User: A proline sits in a loop just past a helix of my target, a DUF1330 domain-containing protein from Pseudomonadota. How does my nanobody meet it?

Target: MSAYVIGHVTVRDQEAWAAYRARVPDTLAPWFGELLFRGHLAEVLAGDHPHRAVVALKFPTAREARGWHDSAAYQALLPLRDRAADVTLLRFDGDESSGAD

Starting nanobody: QVQLVETGGGSVQAGDSLTLSCAASERLSNIYYMGWYRQVPGKEREPVAALALREDFTNYADSVEGRFTISRDNAKNTMYLRMSSLKPEDTAVYYCAASLRNSKELGLLYWGQGTQVTVSS

Predicted complex (target, then binder):
Amino acid sequence: MSAYVIGHVTVRDQEAWAAYRARVPDTLAPWFGELLFRGHLAEVLAGDHPHRAVVALKFPTAREARGWHDSAAYQALLPLRDRAADVTLLRFDGDESSGAD
Amino acid sequence: QVQLVETGGGSVQAGDSLTLSCAASERLSNIYYMGWYRQVPGKEREPVAALALREDFTNYADSVEGRFTISRDNAKNTMYLRMSSLKPEDTAVYYCAASLRNSKELGLLYWGQGTQVTVSS
């Protein structure tokens, strides 16, 4: 079952954020992580949402996603990430495709 | 940049073993990540095995775990994939990939040209 990591981001330091983003891809490869997309909030269609940017990552399973997040390589980036932005980072497990809404 | 050369592909019967090699033009101490991917015609490349060289950490796709083993020989600047208990569904072109520690473009993967593995039932 695929795992997805969704980051909701409000950038506070553009230079630090650019530096952080440049480093993340190397941390994904050993865990088979894949960037699905990045985006900016264009419109709130329903509800309230405090962040202005989004990133979506995909991993083969929850084990790889947890391994990535807890890895020495990614954890070393947290001081830079925390200086750069307010981030809410969430892991979702994917549903099987045959039951999709 | 780094050149990667895969060898060891071929045709075998189901249940056989085969070992692939990936020789790198850089010292492995200059490489952050090496891994194996495979591709069946008409499909995207899929990951098979990964080696994070600094941490000496390995990871495997679920479909090969327990059957395949990634390893390395630092003196020869070579990574290996030992494939045991091969199945027809393992038939693919196998590619090695690597990223350098000092690449200007972090996350850039360098790819070999691929080696064919064919497993008959």

Model: All structures and binding outcomes here are computed predictions, not measurements. Numbering runs sequentially along each chain, without an antibody scheme.

That proline is target Pro30. The binder surrounds it with Tyr32 and Tyr33 from CDR1 and Ala50 and Ala52 from CDR2, while binder Asn59 hydrogen-bonds to its backbone. CDR3 lies against the target helix at Ala22 and Asp26.

User: Were the binder to carry Phe57 to Tyr and Asn59 to Asp, how would it fare?

Model: Likely far worse than the start. Binder Phe57 originally rests against target Trp31, and Asn59 bonds to the target backbone. Both replacements make CDR2 more polar, but the variant has no reliable placement to show which matters.

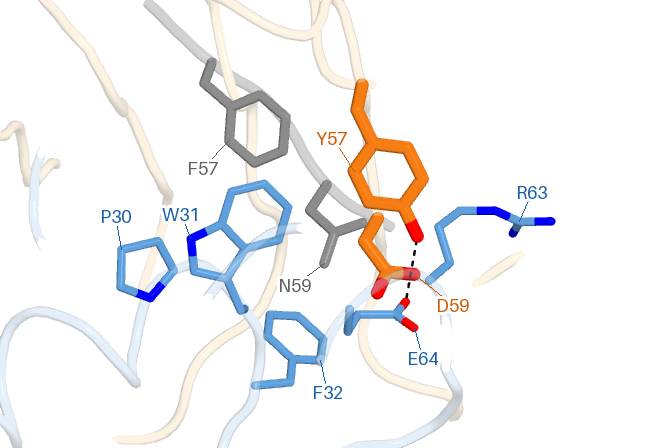
Binder Asn59 to Asp and Phe57 to Tyr near target Pro30, Trp31 and Glu64, with old side chains gray, new ones orange and target residues blue. Here and below, any dashes link polar atoms that lie close in one sampled model; the discussion ignores those that don't recur across predictions.

User: Consider Phe57 to Leu with Gly107 to Tyr. Does that raise, lower or preserve binding?

Model: It lowers predicted binding sharply, leaving no dependable pose. In the start, the backbone of CDR3 Gly107 hydrogen-bonds to target Asp26, a close approach that may leave little room for a side chain.

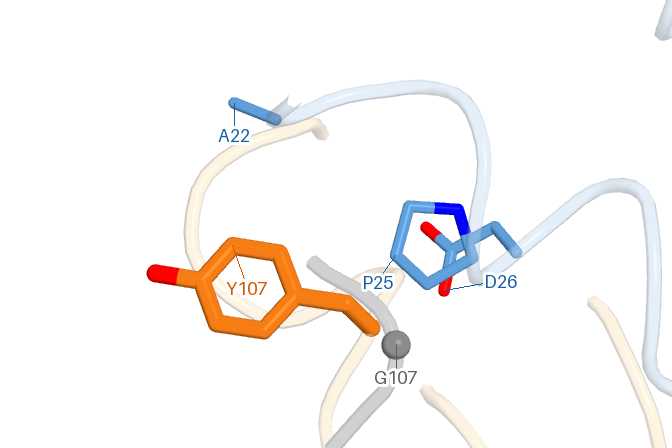
Binder Gly107 to Tyr, overlaid on the earlier pose, near target Ala22, Pro25 and Asp26.

User: Do Phe57 to Ile, Leu106 to Met and Gly107 to His enhance affinity?

Model: No, predicted affinity is greatly diminished. These replacements alter the binder's partners for target Trp31, Ala22 and Asp26 all at once, and where the new side chains settle is unclear.

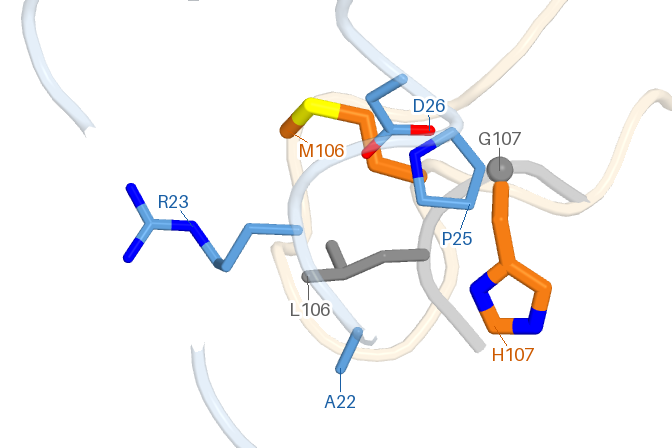
Binder Leu106 to Met and Gly107 to His, overlaid on the earlier pose, near target Ala22 and Asp26.

User: True or false: with Tyr33 to Met and Asn59 to Tyr, the nanobody binds less tightly than the start.

Model: True, much less tightly in the prediction, with no convincing pose. The binder gives up a ring lying on target Ala29 and Pro30, along with the small amide that bonds to that proline's backbone.

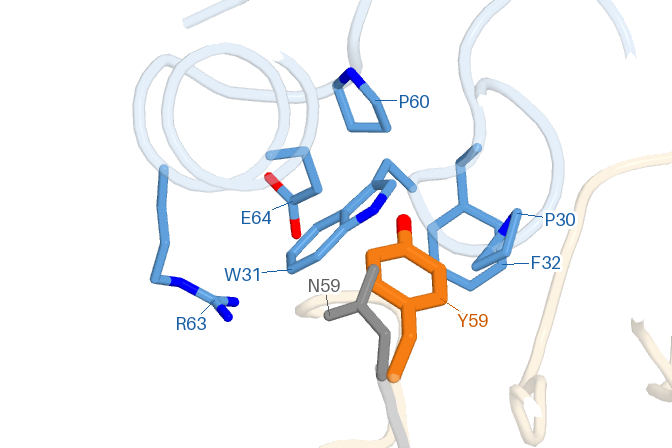
Binder Asn59 to Tyr, overlaid on the earlier pose, near target Pro30, Phe32 and Glu64.

User: Rate Tyr32 to Asn with Leu106 to Pro: helps, hurts or neutral?

Model: It is predicted to help, and becomes the best design so far. Binder Tyr32 lay against target Asp26 and Pro30, whereas Asn32 only grazes the aspartate. Binder Leu106 pressed on target Ala22 and Asp26; Pro106 just brushes those and target Pro25. Lighter contacts do not explain the gain, though proline might stiffen CDR3.

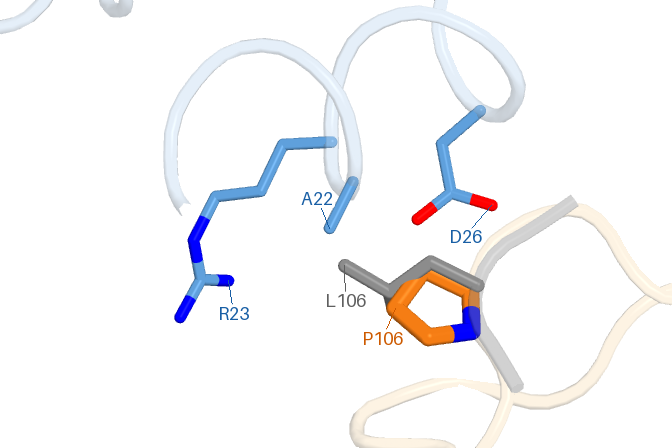
Binder Leu106 to Pro near target Ala22, Arg23 and Asp26.

User: Building on that, how do Phe57 to Tyr, Pro106 to Thr and Gly107 to His change affinity?

Model: They probably lower it greatly. The binder shifts: its Tyr57 meets target Trp31 and Arg63 and hydrogen-bonds to Glu64, while binder Glu55 reaches target Ser71 and Ala72. However, binder Asn59 loses its bonds to target Pro30 and Arg63, and framework Asp62 loses its salt bridge to that arginine. In CDR3, Thr106 makes no lasting contact and His107 merely skims target Asp26.

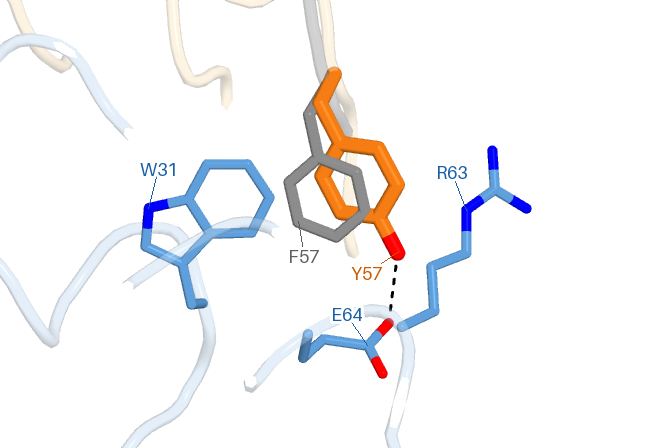
Binder Phe57 to Tyr near target Trp31, Arg63 and Glu64, with the old binder overlaid on the new pose.

User: How would Glu55 to Leu with Pro106 to Glu fare against the best design so far?

Model: Likely far worse, with no trustworthy placement. Glu55, in the binder's CDR2, only brushed target Ala73. The new CDR3 glutamate might be repelled by target Asp26, though this round cannot separate the two effects.

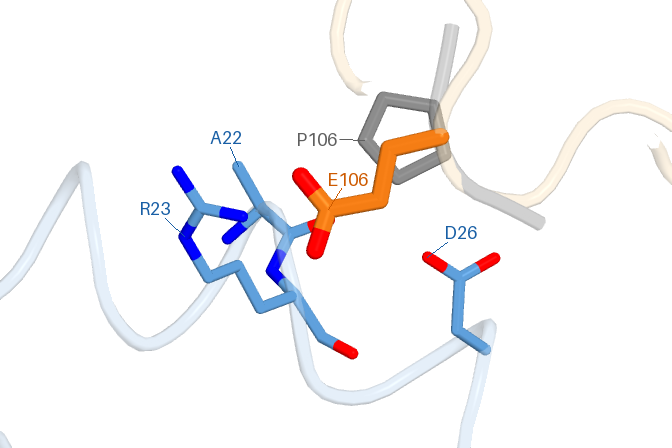
Binder Pro106 to Glu, overlaid on the earlier pose, near target Ala22, Arg23 and Asp26.

User: Take Glu55 to Asp with Leu109 to Phe. Is binding raised, lowered or preserved?

Model: Raised, by prediction, and both replacements carry forward. CDR3 Leu109 had no stable contact, but Phe109 lies against target Ala29, whose small nonpolar side chain plausibly suits a flat ring. Binder Asp55 has no steady partner, and binder Asn59 gains a hydrogen bond to target Glu64. Either replacement could be responsible.

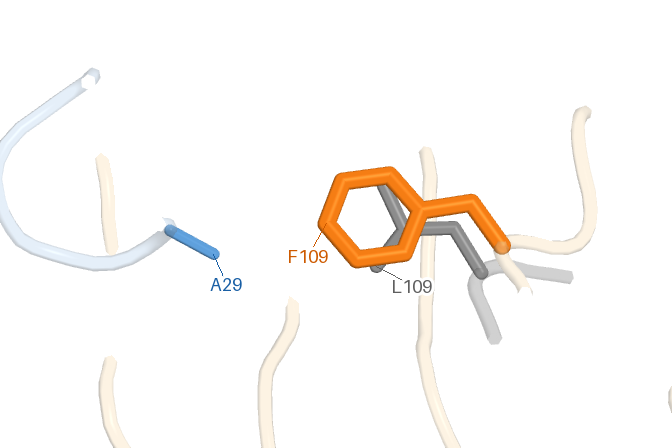
Binder Leu109 to Phe beside target Ala29.

User: Does a variant with Tyr33 to Arg, Phe57 to Met and Phe109 to Tyr show enhanced affinity?

Model: No, its computed affinity is far lower and its pose uncertain. The original rings cover target Ala29, Pro30 and Trp31, a largely nonpolar patch that may accommodate added charge poorly.

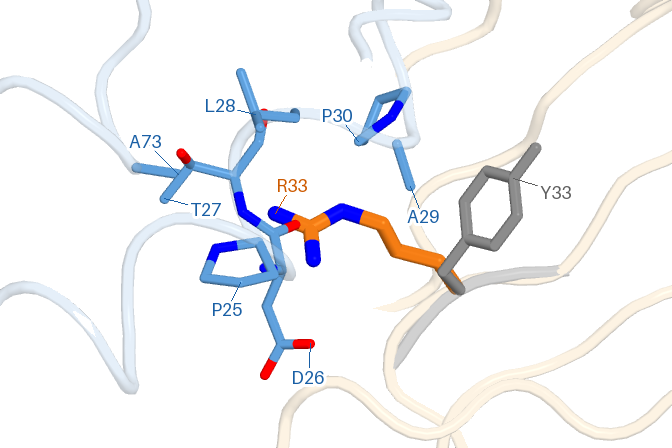
Binder Tyr33 to Arg, overlaid on the earlier pose, near target Asp26, Ala29 and Pro30.

User: True or false: Tyr33 to Gln, Phe57 to Leu and Gly107 to Asp weaken binding.

Model: True, modelled binding is much weaker, and no clear pose emerges. The binder loses rings that flanked target Pro30, and gains an acid where its backbone bonded to target Asp26, possibly causing repulsion.

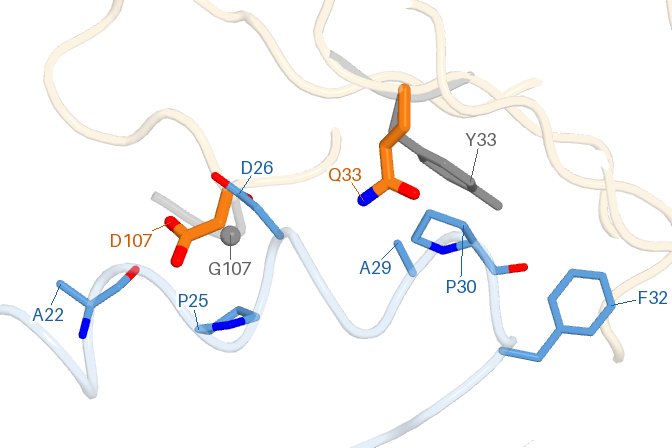
Binder Tyr33 to Gln and Gly107 to Asp, overlaid on the earlier pose, near target Asp26, Ala29 and Pro30.

User: Is Asn59 to Tyr with Pro106 to Trp helpful, harmful or neutral?

Model: Harmful, the prediction says. Binder Tyr59 keeps hydrogen bonds to target Arg63 and Glu64 but loses the one to Pro30's backbone. Binder Trp106 trades proline's contact with target Ala22 for Val24, Pro25, Leu28 and Leu35, and binder Asn32 gains a bond to target Asp26. The added contacts apparently do not repay what is lost.

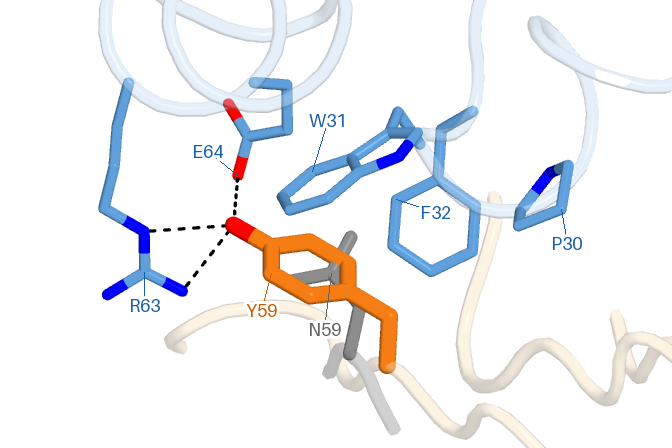
Binder Asn59 to Tyr near target Pro30, Trp31, Phe32, Arg63 and Glu64.

User: What do Ala52 to Leu and Phe57 to Met do to affinity?

Model: They probably lower it. Binder Leu52 still touches target Pro30, as alanine did. Binder Met57 keeps target Trp31 but loses Pro30, suggesting that a flexible chain spans this pair less well than phenylalanine, although leucine's bulk may also contribute.

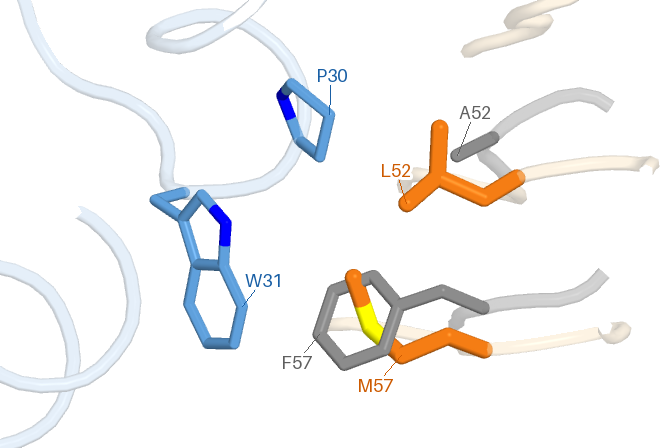
Binder Phe57 to Met and Ala52 to Leu near target Pro30 and Trp31.

User: Were the binder to carry Tyr33 to Leu, Ser99 to Asp and Phe109 to Leu, how would it compare?

Model: Likely far worse than the best design so far, with no settled pose. The rings against target Ala29 disappear, and CDR3 Ser99, which grazed target Asp26, takes on a like charge. Either could be costly.

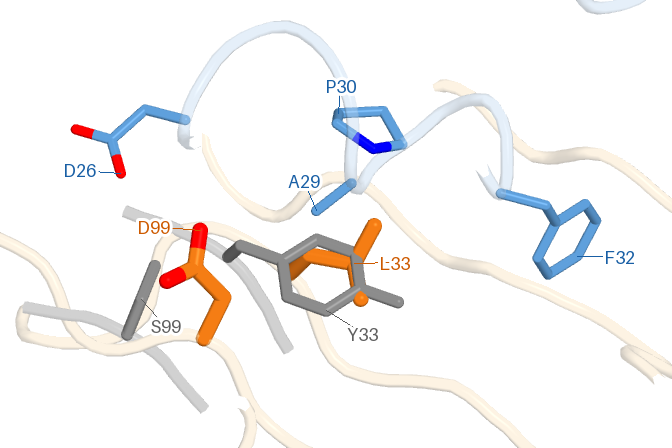
Binder Tyr33 to Leu and Ser99 to Asp near target Asp26, Ala29 and Pro30.

User: Consider Phe57 to Asn with Pro106 to Val. Does binding rise, fall or hold?

Model: It is expected to fall steeply. A small polar amide seems a poor substitute for the ring against target Pro30 and Trp31, and valine lacks proline's backbone constraint beside target Ala22. The variant's own contacts are too uncertain to read.

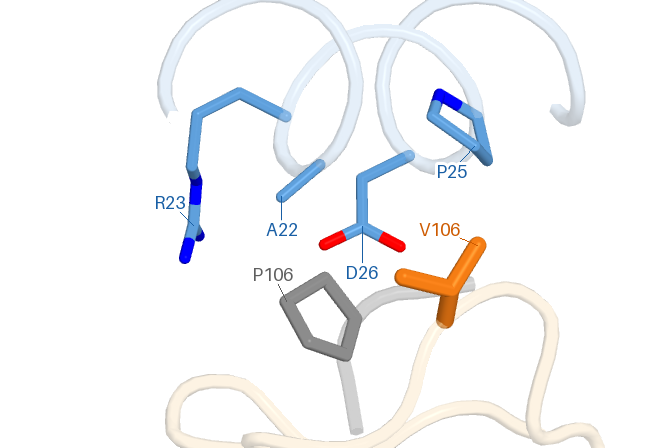
Binder Pro106 to Val, overlaid on the earlier pose, near target Ala22, Pro25 and Asp26.

User: Is affinity enhanced by Asn59 to Arg with Phe109 to Tyr?

Model: No, it is predicted to be greatly diminished. Binder Arg59 keeps the bond to target Pro30's backbone and forms a salt bridge with Glu64, but the pose moves. Binder Tyr109 leaves target Ala29 for Gly33 and Glu34, and binder Glu44 pairs with target Lys58. Meanwhile binder Tyr33, Ala50 and Ala52 all come off target Pro30, a loss that seemingly outweighs the new contacts.

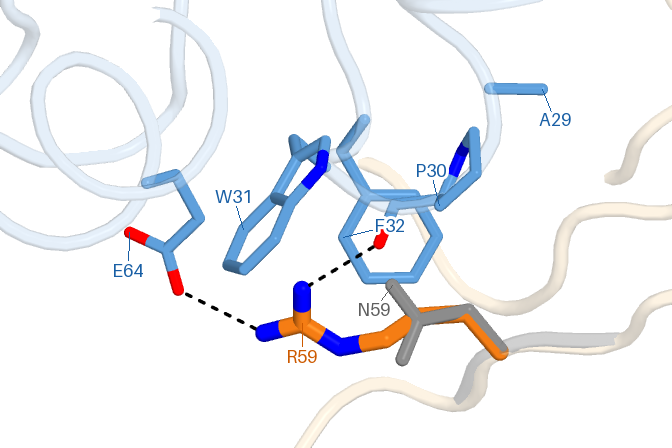
Binder Asn59 to Arg near target Pro30, Phe32 and Glu64, with the old binder overlaid on the new pose.

User: True or false: Tyr33 to Arg with Ala50 to Val loosens binding.

Model: True, predicted binding is far looser, without a credible pose. Binder Ala50 fits against target Pro30 and Phe32, where branched valine may be crowded. Arginine also replaces the ring on target Ala29 and Pro30, so the cause is unresolved.

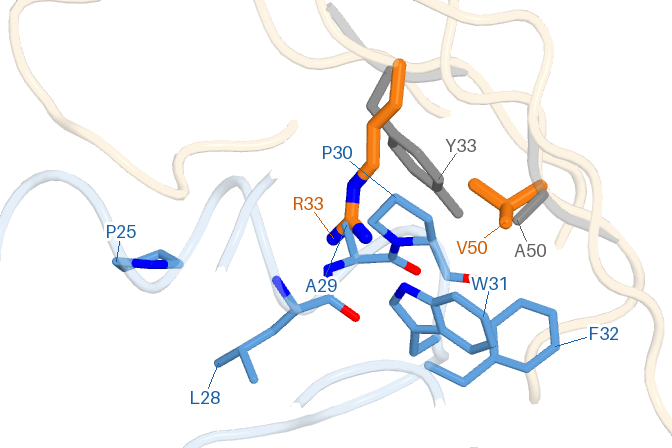
Binder Tyr33 to Arg and Ala50 to Val, overlaid on the earlier pose, near target Ala29, Pro30 and Phe32.

User: Rate Tyr33 to Met with Asn59 to Met: helps, hurts or neutral?

Model: It hurts badly in the prediction, and the binder cannot be placed reliably. Methionine offers neither tyrosine's flat face against target Pro30 nor asparagine's amide for bonding to target Pro30, Arg63 and Glu64.

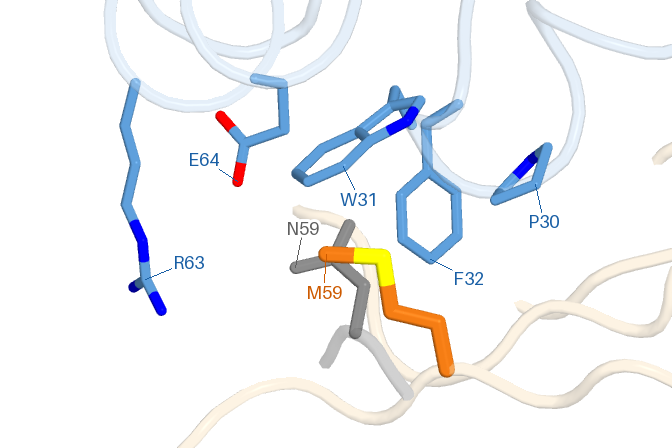
Binder Asn59 to Met near target Pro30, Phe32, Arg63 and Glu64.

User: How do Asn30 to Arg, Arg101 to Ala and Leu108 to Tyr change affinity?

Model: They probably raise it, and all three are kept. Binder position 30 is in CDR1 and the others in CDR3. None holds a consistent contact with the target before or after, so the contacts leave this gain unexplained.

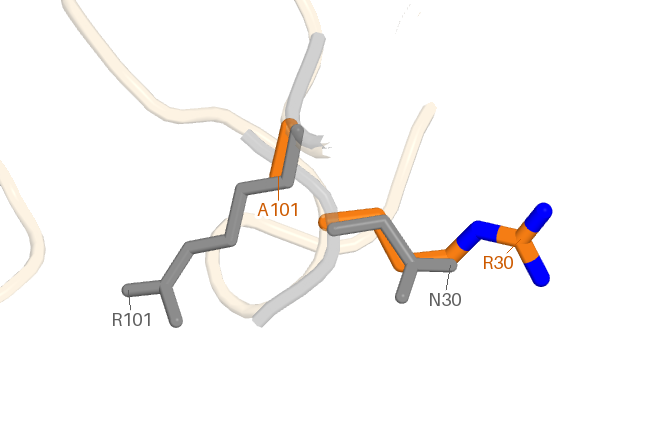
Binder Asn30 to Arg and Arg101 to Ala, with no target residue close enough to draw.

User: Which design is best overall, and what does this target want?

Model: The best carries Asn30 to Arg, Tyr32 to Asn, Glu55 to Asp, Arg101 to Ala, Leu106 to Pro, Leu108 to Tyr and Leu109 to Phe. It is predicted to fare far better than the start, with moderate confidence in its interface.

Final nanobody: QVQLVETGGGSVQAGDSLTLSCAASERLSRINYMGWYRQVPGKEREPVAALALRDDFTNYADSVEGRFTISRDNAKNTMYLRMSSLKPEDTAVYYCAASLANSKEPGYFYWGQGTQVTVSS

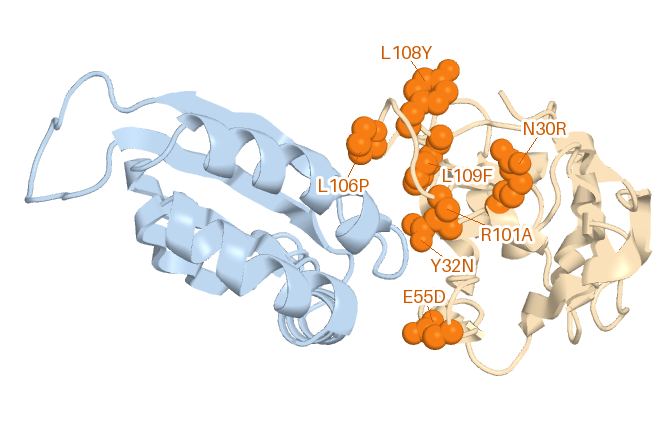
The whole final complex, with the target pale blue, the binder pale orange and side chains that differ from the start as orange spheres.

The predictions favor a snug, largely nonpolar enclosure for target Pro30: binder Tyr33 and Phe57 supply rings, and Ala50 and Ala52 stay small. Beside it, binder Phe109 covers target Ala29 and framework Pro47 meets target Phe32. They also favor a compact amide at binder Asn59, bonding to target Pro30, Arg63 and Glu64, and an acid at binder Asp62 opposite target Arg63. Along the helix, binder Pro106 rests on target Ala22 while binder Gly107 offers its backbone to target Asp26.

Since every round combines replacements, these preferences are inferences. The predictions disfavor removing the binder's rings at 33 and 57, making 57 or 109 more polar, enlarging 50, 52 or 107, replacing Asn59, and placing acids near target Asp26. They favor keeping the fit around target Pro30 over gaining contacts elsewhere.